# Reading a Basic, Greasy Groove: Designing a Minibinder for an L7/L12 C-Terminal Domain Protein

The target is a ribosomal protein L7/L12 C-terminal domain-containing protein from Parvularculaceae. The chosen site is awkward: small oily patches lie among many lysines and arginines, with a few acidic residues nearby. A binder needs greasy side chains for the first, negative charge for the second, and the sense not to confuse them. Nothing here was measured in a laboratory: the structures and the effects on binding are all computer predictions.

Target sequence: MFDFDPTGGWLALAAVAYVAFMIGRMSAAKGETAGEREMRRMQEEQAAEDAFASLSPSVQADVDQLLAEKKIIEAVKVIRENTGKGLKESKDVVDQRRKQFAS

Starting binder, 85 residues: SIPGLIADRAATAALDVAVDPNIPIEEKQVRVKGYSDLFKKNQALAKKQGVADKEMESIDSLGPIMQDIVDYVNRKAEEEAAANQ

Here is the predicted structure of the unmutated complex.
């Protein structure tokens, strides 16, 4: 490990911060009020809208065409490939876009 | 949590298999079934371990898309079997 720059203090600090963050999130999520849950869902919806808006017009058109054809699986793949987001986040983008079609 | 990560990875792998044009449909069925079983196992483990409500909700939200992937592959297999008769 001679070529490795051991920033052990930084890694330890990051680990402590991560654990403290996870403990706080677990406690808040476990005792989440209806208002807190609603705010979280609104934030997730906004993030999904922003992610779709960030796609090029050609990718947006491809996704909309897939959704019109009820090809949800393919739409999720296109979103994931073009945003780099995980499966859950990519499904959220597709779900939010489908809601916009319905309105 | 580790079961939540594995559940997410299983559903993602299933999607990648299902939409890959170079994988024969019978292989898709086998691999997607395996990933579906792995997803369900780790979803159950996450629930047993008592992960936070937000994480459990996130894992559970993958259930419908995992099922859609299974249904898609099975439908394609039926279409190919019918075409071969």
């Amino acid at each position: 490990m001679f070529d490795f720059d051991p920033t052990g203090g930084w890694l330890a600090l990051a680990a402590v911060a991560y654990v403290a963050f996870m403990i706080g999130r677990m406690s808040a999520a476990k005792g989440e009020t209806a208002g807190e849950r609603e705010m979280r869902r609104m934030q997730e919806e906004q993030a999904a809208e922003d992610a779709f808006a960030s796609l090029s017009p050609s990718v947006q058109a491809d996704v909309d065409q897939l959704l019109a054809e009820k090809k949800i699986i393919e739409a999720v793949k296109v979103i994931r490939e073009n945003t780099g987001k995980g499966l859950k986040e990519s499904k959220d983008v597709v779900d939010q876009r489908r809601k916009q079609f319905a309105s | 949590s580790i079961p939540g990560l594995i559940a997410d990875r299983a559903a993602t792998a299933a999607l990648d298999v299902a939409v890959d044009p170079n994988i024969p449909i019978e292989e898709k069925q086998v691999r997607v079934k395996g990933y579906s079983d792995l997803f369900k196992k780790n979803q159950a483990l996450a629930k047993k371990q008592g992960v936070a409500d937000k994480e459990m909700e996130s894992i559970d939200s993958l259930g419908p898309i995992m099922q859609d992937i299974v249904d898609y592959v099975n439908r394609k297999a039926e279409e190919e079997a019918a075409a071969n008769q």

Two binder helices face the site. On helix 1, Leu15 touches the target's Ile73 and Lys77, Val19 also rests on Lys77, and Asp16 forms a salt bridge with Arg80. On helix 3, Leu62 and Ile65 cover Leu87, Ile69 meets Ile73, and Glu57 pairs with Arg40 and Arg41. This is the first reference; each variant is compared with the best design so far.

## Thr12Asp, Gly50Lys and Asp68Ala

What happens if helix 1 gains an acid at 12, the loop gains a lysine at 50, and helix 3 gives up its acid at 68? In silico, the variant performs on par with the reference, which stays. Asp12 turns a glancing contact into a salt bridge with the target's Arg80, a sensible charge match. Ala68, however, only grazes Ile73, where Asp68 sat against it, and Lys50 finds no steady partner. The gain and the loss may offset each other.

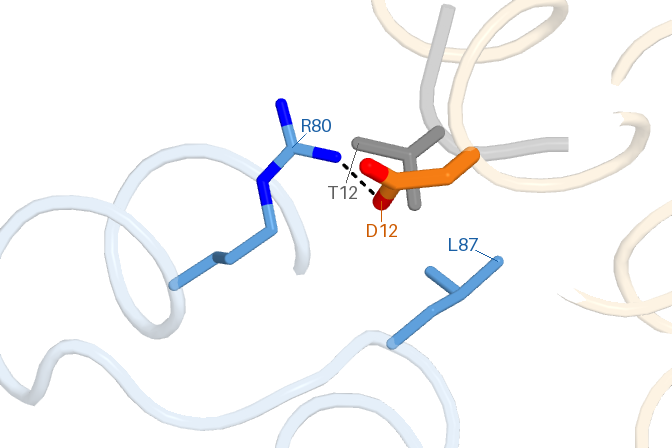
Thr12Asp beside target residues Arg80 and Leu87, with the old side chain in gray, the new one in orange and the target in blue. In every panel, a dashed line is a polar contact in that particular model; the description keeps to bonds found in a majority of the models.

## Ser58Thr, Ser61Phe and Ile65Thr

Can helix 3 trade grease at 65 for an aromatic at 61, with a slightly larger Thr58? The variant neither outperforms nor underperforms the reference in silico, so nothing is carried forward. Phe61 covers the target's Lys88 and Lys91, where Ser61 met only Lys88. Thr65 keeps Leu87 but loses Ile65's contact with Lys91, and Leu15 and Ile69 both let go of Ile73. New aromatic surface probably compensates for lost oily contact.

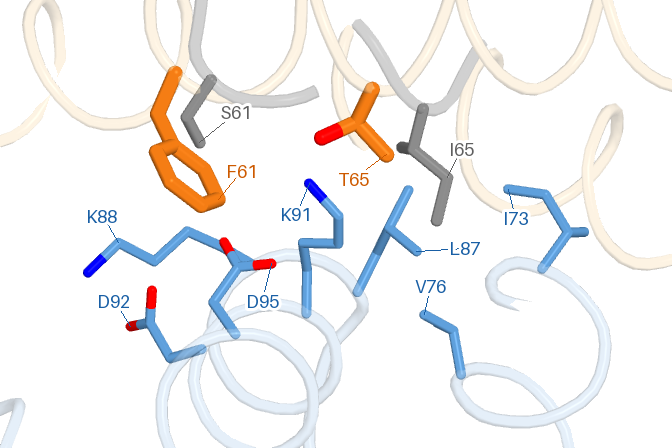
Ser61Phe and Ile65Thr among target residues Ile73, Val76, Leu87, Lys88, Lys91, Asp92 and Asp95.

## Ser61Lys, Pro64Gln and Asp68Leu

Does helix 3 work with a lysine at 61, a glutamine at 64 and a leucine at 68? This variant badly underperforms in silico, and the reference stands. Ser61 rests on the target's Lys88, Asp68 on Ile73, and Pro64 touches nothing steadily. The new pose is too uncertain to read contacts from. One plausible cost is Lys61, which would put positive charge beside Lys88, but the three swaps cannot be separated.

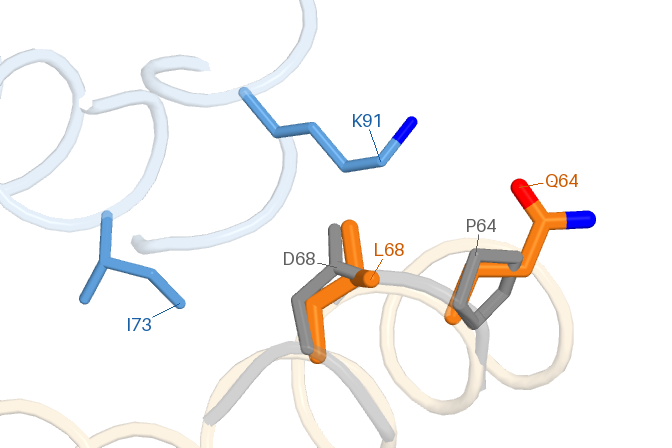
Asp68Leu and Pro64Gln near target residues Ile73 and Lys91, with the variant laid onto the earlier design's pose.

## Asp16Glu, Val51Ala and Lys54Glu

Would a longer acid at 16 on helix 1, a smaller loop residue at 51 and a reversed charge at 54 on helix 3 help? The variant underperforms the reference in silico and is dropped. Asp16 had a salt bridge with the target's Arg80, Val51 brushed Lys30, and Lys54 lay against Arg40 despite their matching charges. Glu54 looks like the better electrostatic partner on paper, yet the model cannot place the variant reliably, and the known contacts do not explain the drop.

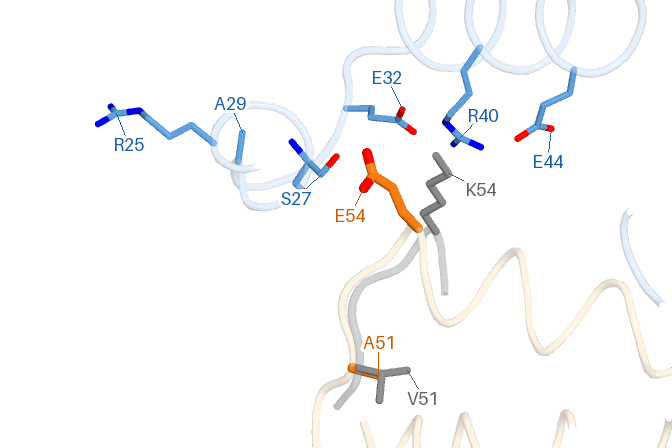
Lys54Glu and Val51Ala near target residues Arg25, Ser27, Ala29, Glu32, Arg40 and Glu44.

## Thr12Gln, Leu15Val and Ile65Asp

How do a longer polar residue at 12 and a trimmed valine at 15, both on helix 1, combine with an acid at 65 on helix 3? In silico the variant falls far below the reference, which is kept. Leu15 covered the target's Ile73 and Lys77, Ile65 covered Leu87 and Lys91, and Thr12 only grazed Arg80 and Leu87. No dependable new pose emerges. Asp65 probably hurts by setting a charge against oily Leu87, though its share of the loss is unknown.

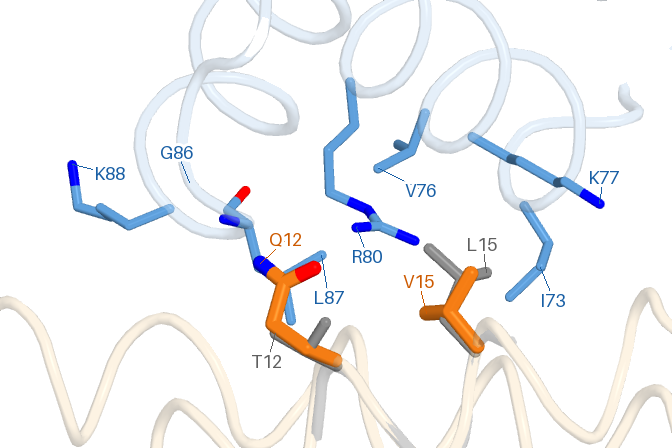
Leu15Val and Thr12Gln near target residues Ile73, Val76, Lys77, Arg80, Gly86, Leu87 and Lys88, with the variant laid onto the earlier design's pose.

## Val51Ile, Ser58Tyr and Asp68Glu

What do a bulkier Ile51 in the loop and a Tyr58 and Glu68 on helix 3 bring? The predicted result is a draw, and the reference remains. Tyr58 settles against the target's Lys88, which Ser58 only brushed, and Glu68 swaps Asp68's contact with Ile73 for a salt bridge with Lys91. Ile51 loses Val51's faint touch on Lys30. Leu15 and Ile69 also leave Ile73, so the new polar contacts may merely pay for lost oily ones.

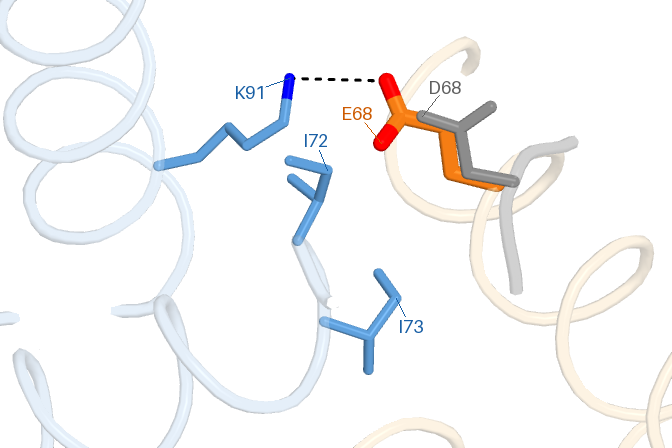
Asp68Glu near target residues Ile72, Ile73 and Lys91.

## Asn42Tyr, Lys54Ala and Asp68Leu

Suppose Asn42 on helix 2 becomes tyrosine while helix 3 takes a small Ala54 and an oily Leu68: is that an improvement? Yes; the variant outperforms the reference in silico, and all three swaps carry forward. Ala54 still rests on the target's Arg40, without Lys54's like charge. Leu68 reaches both Ile72 and Ile73, where Asp68 met only Ile73. Removing the charge clash and matching grease with grease both suit the site, but the credit is shared. Residue 42 has no steady target contact before or after.

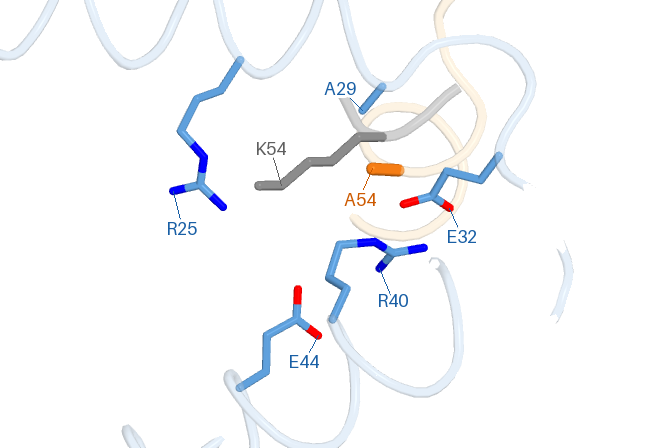
Lys54Ala near target residues Arg25, Ala29, Glu32, Arg40 and Glu44.

## Glu55Tyr, Glu57Asp and Leu68Val

Can helix 3 take a tyrosine at 55, a shorter acid at 57 and a slimmer Val68? The variant underperforms in silico, leaving the reference in place. Asp57 keeps Glu57's salt bridge with the target's Arg40 and adds Arg37, though it also sits near Glu32, an unfavorable like charge. Val68 holds Ile73 but loses Leu68's contact with Ile72, and position 55 stays out of steady contact. The smaller Val68 may contribute to the drop, but nothing isolates it.

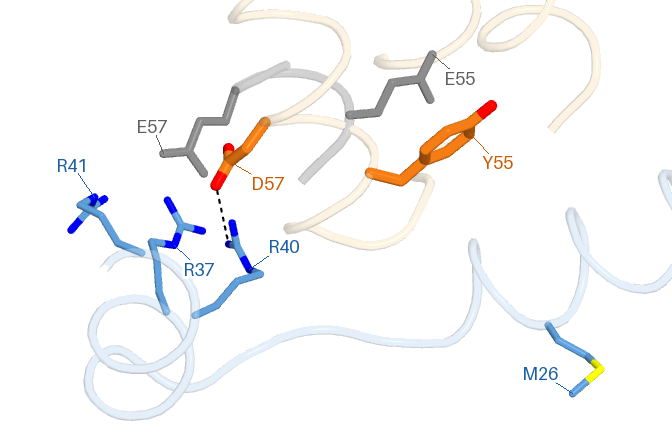
Glu57Asp and Glu55Tyr near target residues Met26, Arg37, Arg40 and Arg41.

## Ala54Ser, Glu55Ser and Glu57Ala

How much does helix 3 need its acids, if 54 and 55 become serine and 57 becomes alanine? In silico, this variant also underperforms, and the reference is unchanged. Ser54 rests on the target's Arg40 just as Ala54 did, and residue 55 has no steady contact either way. The visible loss is at 57, where Glu57's salt bridge with Arg40 disappears and Ala57 offers nothing steady instead. Losing that charge pairing is the likeliest reason for the decline.

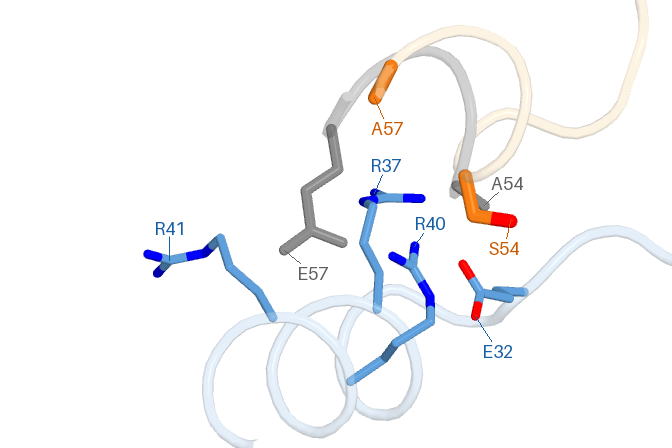
Ala54Ser and Glu57Ala near target residues Glu32, Arg37, Arg40 and Arg41.

## Ala52Arg, Glu55Tyr and Leu62Lys

What if the loop gains an arginine at 52, while helix 3 takes Tyr55 and a lysine at 62? The variant underperforms the reference by a wide margin in silico and goes no further. Leu62 covered the target's Leu87 and Lys88, Ala52 brushed Lys30, and Glu55 had no steady contact. The new arrangement cannot be modelled with confidence. Lys62 would exchange grease for positive charge right beside Lys88, a probable part of the problem.

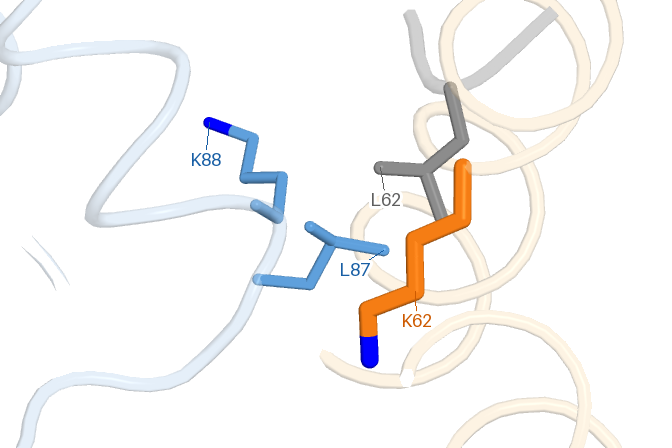
Leu62Lys near target residues Leu87 and Lys88.

## Asp16Lys, Ile65Thr and Ile69Arg

Will the site accept a reversed charge at 16 on helix 1, along with Thr65 and Arg69 on helix 3? The predicted performance collapses, and the reference holds. Asp16 had paired with the target's Arg80, Ile65 had covered Leu87 and Lys91, and Ile69 had met Ile73. The variant's pose is unreliable, so its contacts stay unknown. Lys16 would face Arg80 with like charge, a likely penalty, but the other two swaps may matter as well.

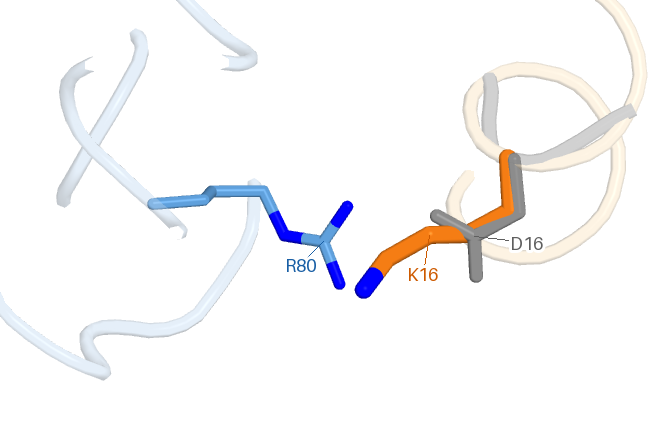
Asp16Lys near target residue Arg80, with the variant laid onto the earlier design's pose.

## Leu62Tyr, Ile65Leu and Ile69Leu

Is oily character enough on helix 3, or does shape matter when 62 becomes tyrosine and 65 and 69 become leucine? The variant underperforms in silico, so the reference stays. Yet each new side chain keeps its predecessor's partners on the target: Leu87 and Lys88 for 62, Leu87 and Lys91 for 65, and Ile73 for 69. Tyr62 even adds a hydrogen bond to the backbone of Lys88. These contacts do not account for the decline.

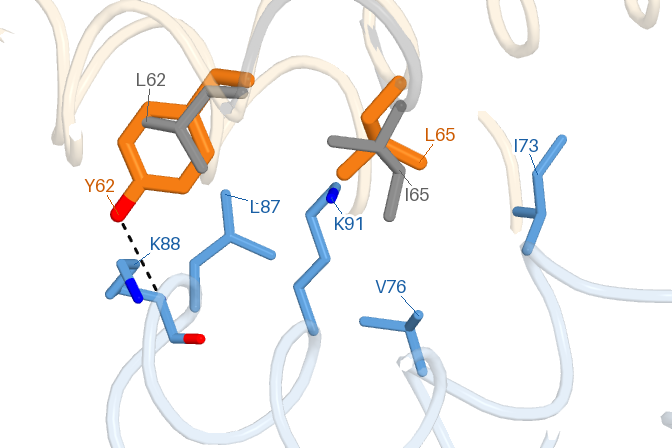
Ile65Leu and Leu62Tyr near target residues Ile73, Val76, Leu87, Lys88 and Lys91.

## Leu15Arg, Ala52Trp and Leu68Ile

Could an arginine at 15 on helix 1 work with a loop tryptophan at 52 and a reshaped Ile68 on helix 3? The variant underperforms severely in silico, and the reference survives. Leu15 rested on the target's Ile73, Leu68 on Ile72 and Ile73, and Ala52 just touched Lys30. No trustworthy pose replaces these contacts. Arg15 would bring positive charge to an oily spot in an already basic neighborhood, which plausibly hurts.

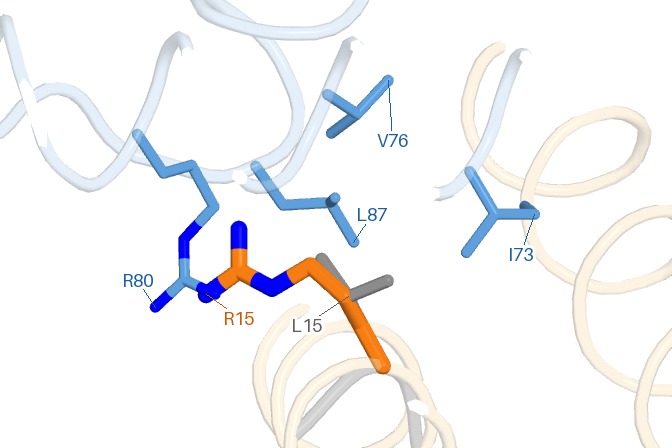
Leu15Arg near target residues Ile73, Val76, Arg80 and Leu87, with the variant laid onto the earlier design's pose.

## Thr12Leu, Ser58Met and Ser61Gln

What if Thr12 on helix 1 turns oily, and the serines at 58 and 61 on helix 3 grow into methionine and glutamine? In silico the variant lands far behind the reference, which stays. Thr12 only grazed the target's Arg80 and Leu87, while both serines rested on Lys88. With no dependable new pose, the old contacts alone cannot say which swap does the damage, or why it is so large.

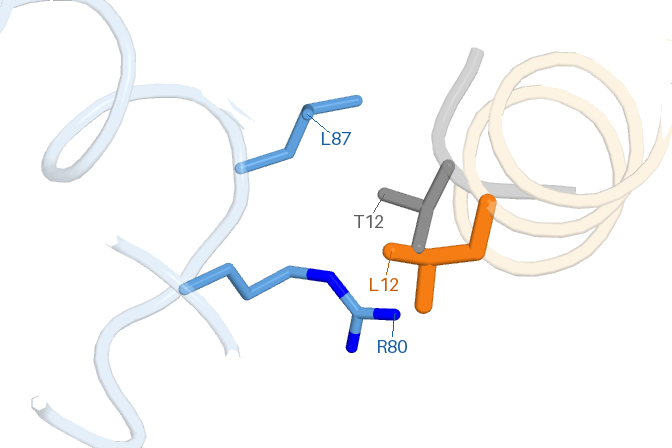
Thr12Leu near target residues Arg80 and Leu87.

## Asp53Ser, Leu62Thr and Tyr72Lys

Can helix 3 trade Asp53 for serine, Leu62 for threonine and Tyr72 for a lysine? The variant underperforms the reference in silico and is set aside. Lys72 keeps Tyr72's contact with the target's Ile73 and gains a salt bridge with Glu74, while Leu15 picks up Lys77. Against that, Thr62 merely grazes Leu87 and Lys88, which Leu62 covered, and Ser53 retains only a faint touch on Glu32. The smaller, more polar Thr62 probably costs useful oily contact.

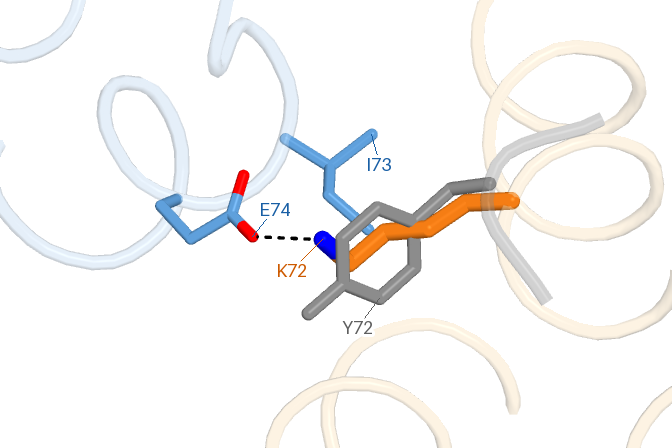
Tyr72Lys near target residues Ile73 and Glu74.

## Asp8Ser, Leu15Phe and Ala52Ser

What does a phenylalanine at 15 do, alongside Ser8 on the same helix and Ser52 in the loop? The variant outperforms the reference by a large margin in silico, and all three swaps enter the new reference. Leu15 rested on the target's Ile73 alone; Phe15 spans Ile73, Val76, Lys77, Arg80 and Leu87. Its larger aromatic surface is the likeliest source of the gain, even though Ile69 loses Ile73. Residue 8 has no steady contact before or after, and Ser52 gives up a faint touch on Lys30, but neither swap was tested apart.

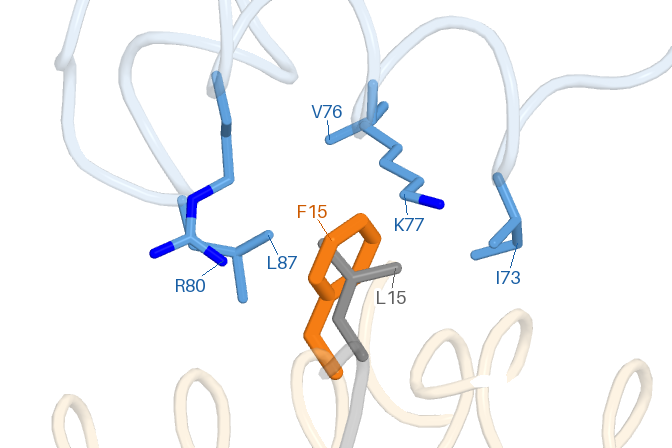
Leu15Phe among target residues Ile73, Val76, Lys77, Arg80 and Leu87.

## Ala11Gln, Asp53Ile and Leu62Ile

Would Gln11 on helix 1, with isoleucines at 53 and 62 on helix 3, extend the interface? In silico this variant underperforms heavily, and the reference is retained. Gln11 does settle on the target's Leu87, and Arg75 gains a salt bridge with Glu74. But Ile62 keeps Lys88 while losing Leu62's contact with Leu87, Ile53 only brushes Arg37, and Ala54 and Ser58 lose Arg40 and Lys88. The lost contacts on helix 3 probably outweigh the new ones.

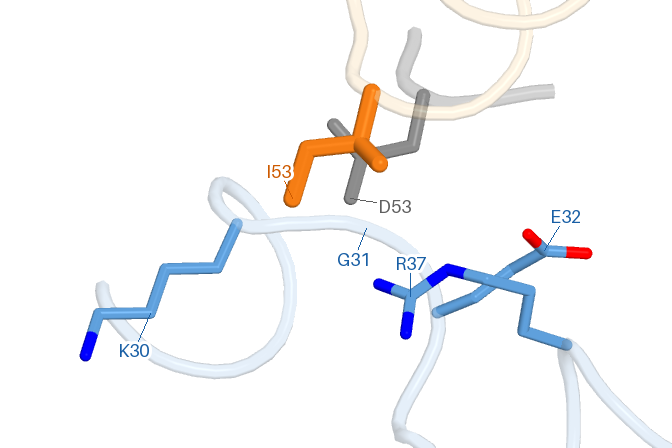
Asp53Ile near target residues Lys30, Gly31, Glu32 and Arg37.

## Thr12Glu, Ser58Arg and Leu68Val

Can Glu12 on helix 1 and Arg58 on helix 3 add polar contacts while Val68 replaces leucine? The variant is level with the reference in silico, so the reference stays. Thr12 grazed the target's Arg80 and Leu87; Glu12 forms a salt bridge with Arg80 and a hydrogen bond to the backbone of Leu87. Arg58 stays on Lys88 and pairs with Glu89, and Val68 still meets Ile73. The binder's pose also shifts, so these contacts are not a like-for-like comparison, and they do not explain why the gains bring no advantage.

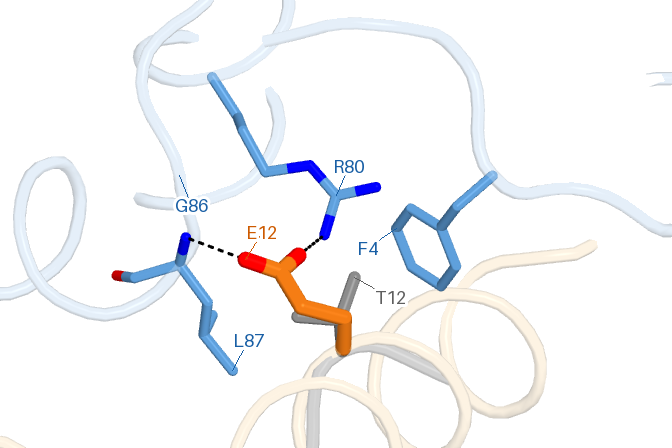
Thr12Glu near target residues Phe4, Arg80, Gly86 and Leu87, with the old binder laid onto the new pose.

## The best design

The last reference is the overall best. It carries Asp8Ser, Leu15Phe, Asn42Tyr, Ala52Ser, Lys54Ala and Asp68Leu, and outperforms the starting design by a large margin in silico.

Final binder sequence: SIPGLIASRAATAAFDVAVDPNIPIEEKQVRVKGYSDLFKKYQALAKKQGVSDAEMESIDSLGPIMQLIVDYVNRKAEEEAAANQ

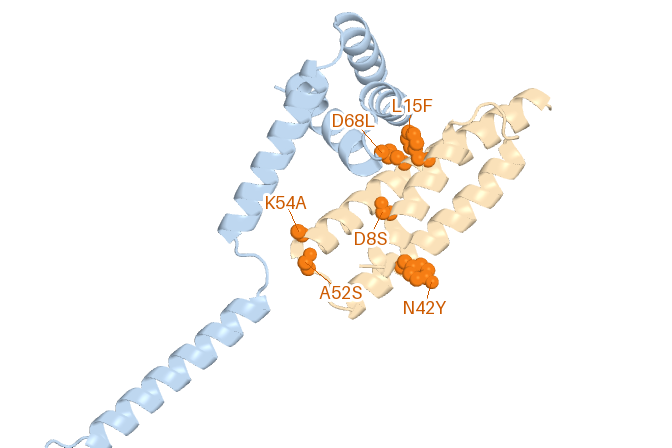
The whole final complex, with the target in pale blue, the binder in pale orange and the side chains that differ from the start as orange spheres.

## What this target wants from a binder

The predictions favor an oily core ringed by well-placed acids. Position 15 is the center on helix 1: a large aromatic there coincides with the biggest gain, while variants with valine or arginine fare badly. On helix 3, leucine at 62 is the safest choice, since every variant that replaces it loses ground. Isoleucine suits 65 and 69; threonine at 65 is tolerated in one combination but not in another. Position 68 is more forgiving: leucine arrives with a gain, and valine holds level in one variant but not in another.

For charge, the predictions favor Asp16 facing the target's Arg80 and Glu57 facing Arg40. An acid at 12 is tolerated but brings no advantage. Small alanine suits 54, against Arg40, and Asp53 and Tyr72 are best left alone. Position 58 accepts several side chains without gain.

Above all, avoid positive charge at 15, 16, 61 and 62, where it would meet a basic or oily surface, and avoid an acid at 65. Most of these swaps were tested in groups, so each lesson is a strong hint rather than an isolated effect. More contacts alone do not guarantee a better prediction.